Q: The target is a PaaI family thioesterase.

Target sequence: MNNLFENDDYCFVCGKSNPIGLKARIWNREGKALIDIKIPREYQGYRGVIHGGILSTLLDEAMIYAASSISAKAVTAKIEVKFLKPVLCEREIVVMGEVVKKKKNWVIAEGRIQYKGEKEDLCKGQALIKIWEA

Starting nanobody: QVQLQESGGGVVGPGGSLRLACAFSGRTDDIDLMAWFRQTPGEERDFVAAINWAGTFTSYGDFVEGRFTITRDNAKNTVNLQMNFLKPEDTADYYCAAIRLFSGGREEYYWGQGTQVTVSS

Predicted structure:
């Protein structure tokens, strides 16, 4: 189990070495995480609109990074995503994650996506995340 | 490279308030977040608060307990820390930081010189 959850810089979202990765820049501390990113049209679903799977991936990453700021190891067990409004490619977006409840072996985290500088939620997420010490 | 100058430290009684300011100059186009940390002698720096460049994301250390507020003033190119209901435990050197983020999880911190806050018991 433990050796199966190691980072190797090939993560689809944050890994700098993945040639098709998003190369997200992520900050996390004290149960919160922030991603500033611009998604190019290569990742669109419908014309000009970011694919819902990519939005889900971004929310998952932010929530995992929030959990990882307060635990040694974290893995998503369940994710729920609400798509409130279309999110356009080529626009700067902010993806935020926050731990909202912690127990010994798990956390519940929430996530949000907004255009940079705007306060309207375009997507929301919730995750059940298993945590443990290394 | 970015340069940071803190101000506003001083001596205050328990329950008092202080407002710290951090002025940025130099290169700021790649700074992602601004933050405050504090340090007591012999200890590592403790996270106090952070705010992103746009001012839409904030985070606070657990010990803050709603007593401090971080804000950004774009016109003055400053980040401020309003500290209310100060306790003797808040006595420390307070440092402003600018944070540059890289893919792959690397963070680069640029620090000011610090400003002393003393809460007399």
């Amino acid at each position: 189990m433990n050796n199966l959850f190691e980072n190797d810089d090939y993560c689809f979202v944050c890994g700098k070495s993945n040639p098709i990765g998003l190369k997200a820049r992520i900050w996390n501390r004290e149960g919160k995480a922030l991603i500033d990113i611009k998604i190019p049209r290569e990742y669109q679903g419908y014309r000009g609109v970011i694919h819902g799977g990519i939005l889900s991936t971004l929310l998952d990453e932010a929530m995992i990074y929030a959990a990882s700021s307060i635990s040694a190891k974290a893995v998503t067990a369940k994710i729920e995503v609400k798509f409130l409004k279309p999110v356009l490619c080529e626009r700067e977006i902010v993806v935020m994650g926050e731990v909202v409840k912690k127990k010994k072996n798990w956390v519940i985290a929430e996530g949000r996506i907004q255009y940079k500088g705007e306060k309207e939620d375009l997507c929301k997420g919730q995750a059940l995340i298993k945590i443990w010490e290394a | 490279q970015v340069q940071l100058q803190e101000s506003g430290g001083g001596v205050v009684g328990p329950g008092g308030s202080l407002r710290l300011a951090c002025a940025f100059s130099g290169r700021t186009d790649d700074i992602d977040l601004m933050a405050w940390f504090r340090q007591t002698p012999g200890e590592e720096r403790d996270f106090v608060a952070a705010i992103n460049w746009a001012g839409t994301f904030t985070s606070y250390g657990d010990f803050v307990e709603g007593r401090f507020t971080i804000t950004r003033d774009n016109a003055k190119n400053t980040v401020n820390l309003q500290m209310n209901f100060l306790k003797p435990e808040d006595t420390a050197d307070y440092y402003c930081a600018a944070i540059r983020l890289f893919s792959g999880g690397r963070e680069e911190y640029y620090w000011g010189q610090g400003t002393q806050v003393t809460v007399s018991s």

A: The structures here are computed, so every effect on binding is a prediction rather than a measurement.

Q: Numbering each chain sequentially, what does round one's L33->W do in the binder's CDR1?

A: L33 rests against target W27 and L34. The mutant comes out behind in the prediction. It adopts a different pose, keeping W27 but losing L34, which suggests tryptophan is too bulky here.

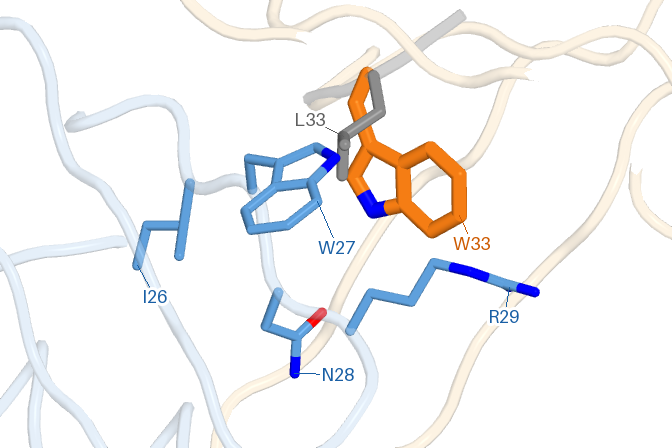
L33->W near target I26, W27, N28 and R29, with the old binder laid onto the new pose (old side chain gray, new orange, target blue). Throughout, dashed lines are the polar contacts of just the one model drawn; some don't hold up in repeat predictions, and the text doesn't count them.

Q: And L33->F?

A: This replaces the same leucine against target W27 and L34. The modelled interface deteriorates sharply, and no reliable pose emerges. A rigid ring may not fit where the branched leucine does.

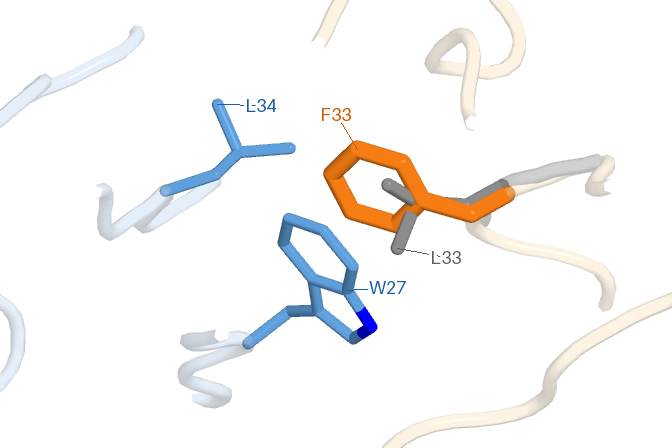
L33->F laid onto the earlier pose, beside target W27 and L34.

Q: What if L33->F comes with F57->N and E107->L?

A: Besides L33's contacts, binder F57 in CDR2 covers target W27, K32, A33, L34 and M96, while E107 in CDR3 grazes I26 through R29. The combination falls far behind in the prediction, without a dependable pose. Asparagine probably suits that greasy patch poorly, but L33->F alone could explain the result.

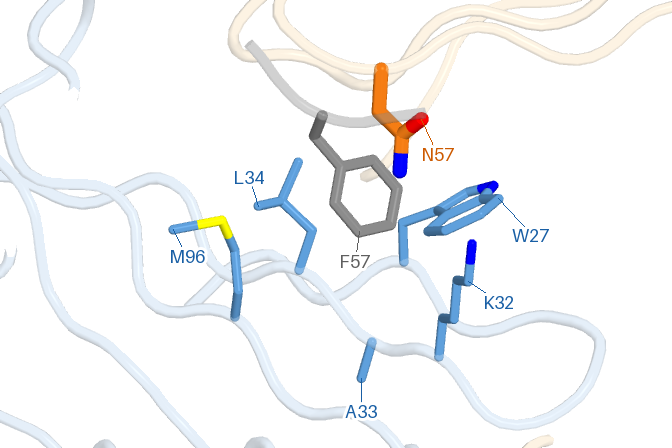
F57->N with target W27, K32, A33, L34 and M96.

Q: How about E107->Y alone?

A: The glutamate only brushes target I26, W27, N28 and R29. Tyrosine is predicted to weaken binding greatly. The model settles on no trustworthy pose, and such light original contacts don't explain why.

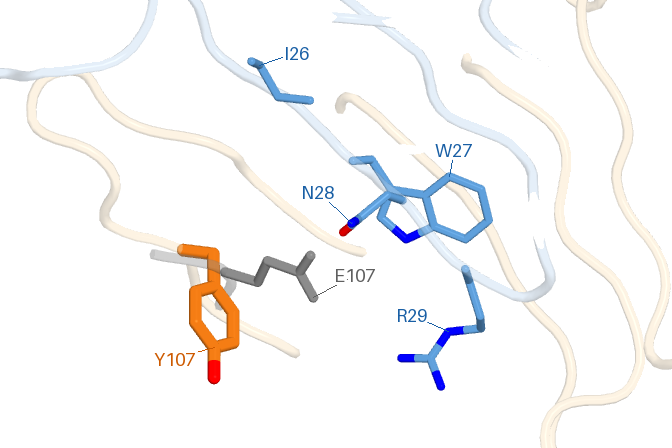
E107->Y laid onto the earlier pose, near target I26, W27, N28 and R29.

Q: What does S59->L do in CDR2?

A: S59 lies against target W27. The modelled interface deteriorates badly, leaving the binder's placement uncertain. This spot may have room only for a small or polar side chain.

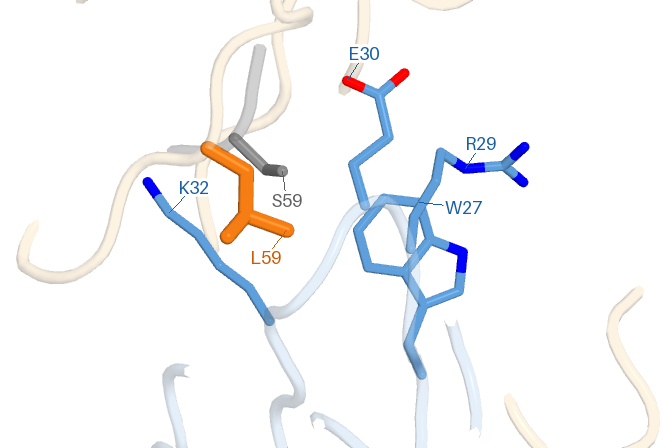
S59->L with target W27, R29, E30 and K32.

Q: Round six combines W53->D, S103->Y and G104->A. What happens?

A: W53 in CDR2 has no consistent partner. In CDR3, S103 touches target K23, and G104 hydrogen bonds to C14, backbone to backbone. The trio comes out far ahead in the prediction and becomes the running best.

D53 now meets target K116, Y103 keeps K23, and A104 leans on K16. Binder D32 gains a salt bridge to K116, A54 takes over G117 from T56, and T56 makes a backbone hydrogen bond to R112. Placing an acid near a lysine plausibly helps, though no single mutation can be credited.

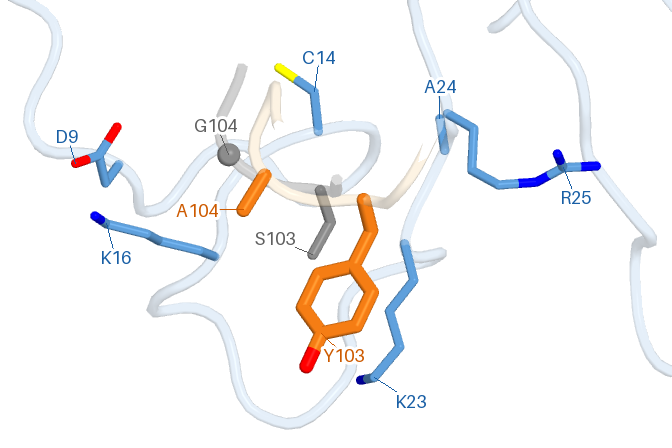
S103->Y and G104->A with target D9, C14, K16, K23, A24 and R25.

Q: Building on that, what about L101->F with F102->H in CDR3?

A: L101 sits against target W27 and makes a backbone hydrogen bond to R25, which F102 just skims. The pair is predicted to weaken binding substantially.

F101 spreads across R25, I26, W27 and L34, while H102 grazes R25 and I26. However, binder D32 and D53 both lose K116, and S59 loses a hydrogen bond to R29's backbone. The larger ring may nudge neighbouring loops out of place, though the histidine could contribute.

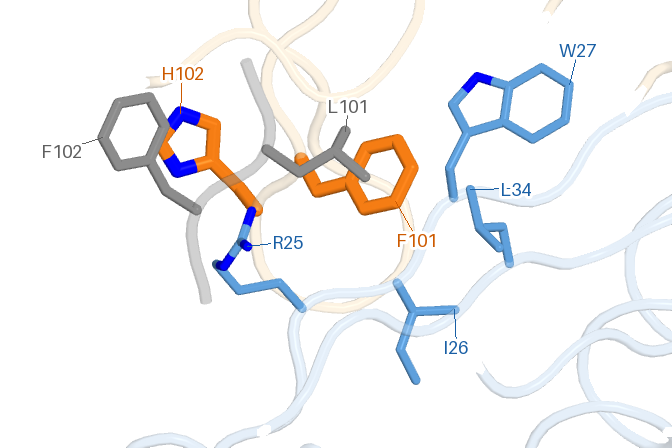
L101->F and F102->H with target R25, I26, W27 and L34.

Q: And L33->F with A54->S?

A: L33 still contacts target W27 and L34, and A54 touches G117. This variant lands far behind in the prediction, with no credible pose. That echoes L33->F alone, so it says little about the serine.

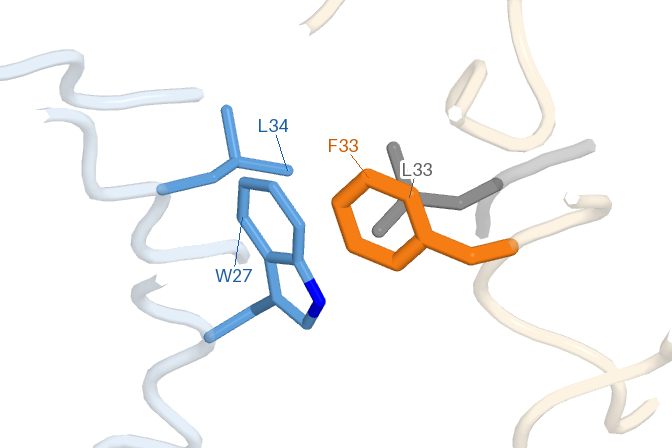
L33->F with target W27 and L34.

Q: What does D32->N do in CDR1?

A: D32 forms salt bridges with target R25 and K116, but lies near the like-charged D36. The modelled interface improves, making this the running best. N32 hydrogen bonds to D36, and binder D53 now forms a salt bridge with K116. A neutral amide of similar size apparently turns repulsion into a pairing, outweighing the lost bridges.

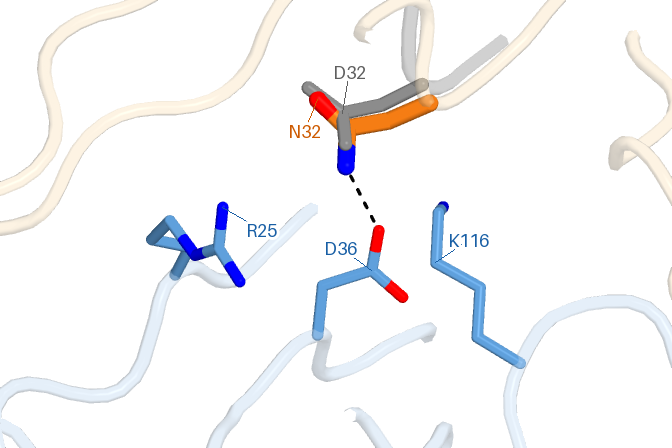
D32->N with target R25, D36 and K116.

Q: How do A50->V, A54->D and F57->I fare together in CDR2?

A: A50 touches target W27, A54 touches G117, and F57 spans W27, K32, A33, L34 and M96. The prediction puts this variant far behind.

The pose shifts. V50 keeps W27, D54 only grazes K116, and I57 lies on L34, V94 and M96, away from W27. Binder D62 gains a salt bridge with target K32, but the N32 and T56 hydrogen bonds to D36 and R112 disappear, and D53 approaches the like-charged D36. Losing the broad ring may unseat the loop, although the mutations can't be separated.

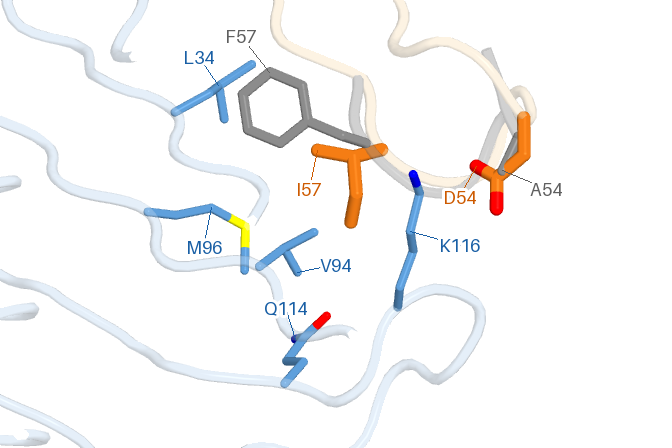
F57->I and A54->D near target L34, V94, M96, Q114 and K116, with the old binder laid onto the new pose.

Q: What about T58->R with L101->P?

A: T58 makes a backbone hydrogen bond to target K32, and L101 lies against R25 and W27. The modelled interface deteriorates markedly. R58 preserves the bond, but P101 leaves W27 and scarcely reaches R25. Binder I99 and E107 move against W27, evidently without compensating. Proline's short reach and constrained backbone are plausible causes, though arginine near a lysine may also cost something.

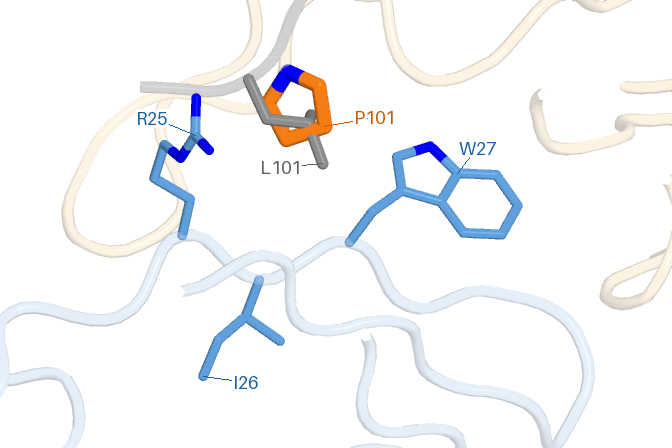
L101->P with target R25, I26 and W27.

Q: What happens with N32->M?

A: N32 hydrogen bonds to target D36. Methionine is predicted to weaken binding. It touches W27, L34, I35 and D36, but that bond goes, along with D53's bridge to K116, A104's contact with K16 and Y109's hydrogen bond to R29. A polar partner for D36 seems more valuable than extra packing.

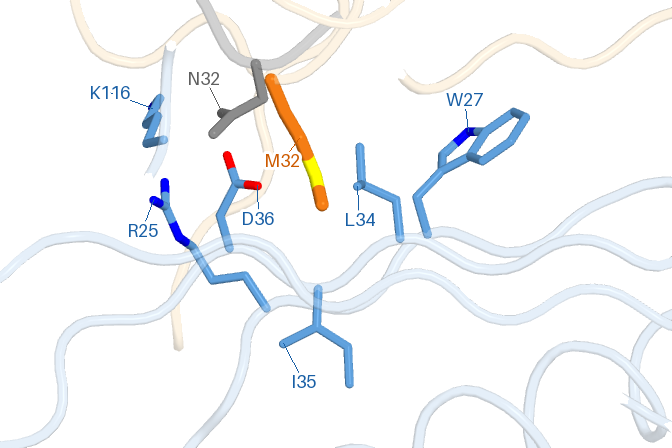
N32->M with target R25, W27, L34, I35, D36 and K116.

Q: And F102->V with Y103->S, which restores the original serine?

A: F102 skims target R25, and Y103 rests on K23. The pair comes out ahead in the prediction and becomes the running best.

V102 still only brushes R25, while S103 meets K16. A104 trades K16 for C14 and I26 and gains a backbone-to-backbone hydrogen bond with A24, although binder Y109 loses its bond to R29. Smaller side chains may let CDR3 settle closer, with either mutation or both responsible.

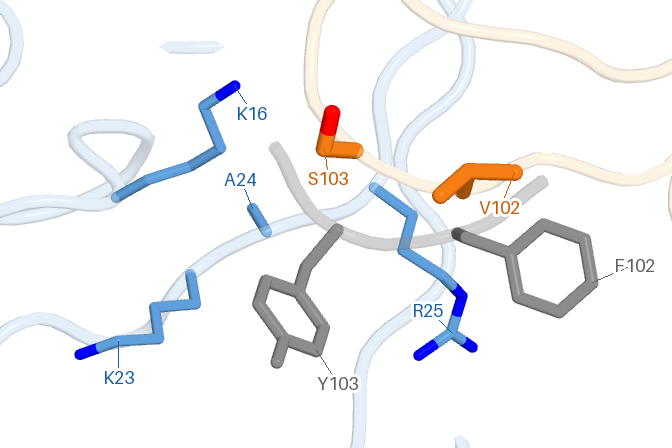
Y103->S and F102->V with target K16, K23, A24 and R25.

Q: What does L33->V do?

A: It shortens the leucine lying against target W27 and L34. The modelled interface deteriorates. V33 loses W27 and hardly reaches L34. Binder F37 and Y109 regain R29, but G105 loses a backbone hydrogen bond with I26. Valine appears too short, just as the aromatics appear too bulky.

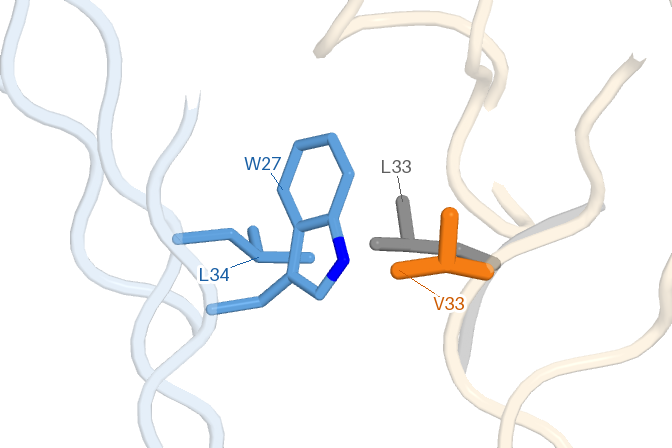
L33->V with target W27 and L34.

Q: And L33->F with L101->P?

A: Both leucines touch target W27, with L33 also on L34 and L101 on R25. Replacing them is predicted to weaken binding severely, and no convincing pose remains. Disturbing both contacts with W27 is a likely cause, though L33->F alone had a similar effect earlier.

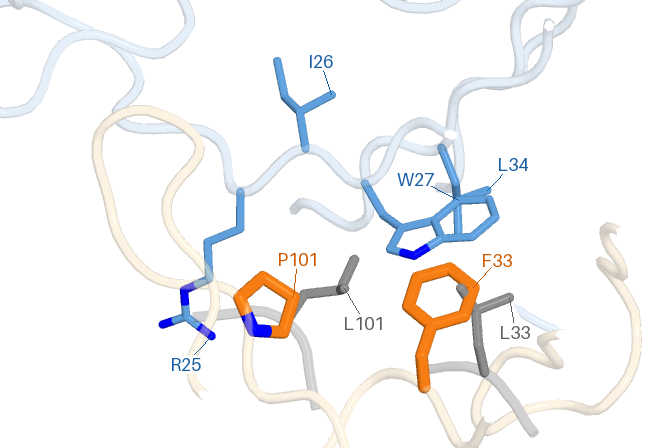
L101->P and L33->F with target R25, I26, W27 and L34.

Q: Which design is best overall?

A: The one from round thirteen, carrying D32->N, W53->D, F102->V and G104->A. It comes out far ahead of the start in the prediction, with a confidently modelled interface.

Final sequence: QVQLQESGGGVVGPGGSLRLACAFSGRTDDINLMAWFRQTPGEERDFVAAINDAGTFTSYGDFVEGRFTITRDNAKNTVNLQMNFLKPEDTADYYCAAIRLVSAGREEYYWGQGTQVTVSS

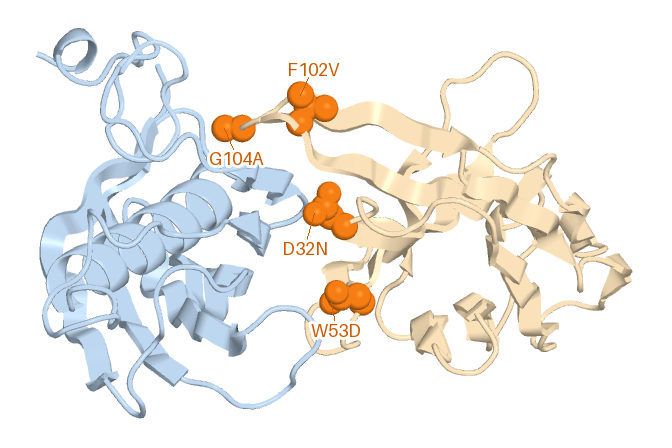
The final complex, target pale blue and binder pale orange, with side chains that differ from the start as orange spheres.

Q: What does this target want from a binder?

A: The predictions favor a close fit around target W27 and L34. Binder L33 is the best supported choice, alongside aromatic F57, L101, small A50 and S59, and framework F47.

Beside that patch, they favor neutral, polar N32 facing target D36. Acidic D53 facing K116 and the compact V102, S103 and A104 also belong to the favored design, though they arrived in groups. Backbone hydrogen bonds link binder T56, T58, A104 and G105 to target R112, K32, A24 and I26, respectively.

They disfavor aromatics or valine at binder position 33, aspartate or methionine at 32, leucine at 59 and tyrosine at 107. Replacing F57 or L101 also looks risky, though both changed only in combinations.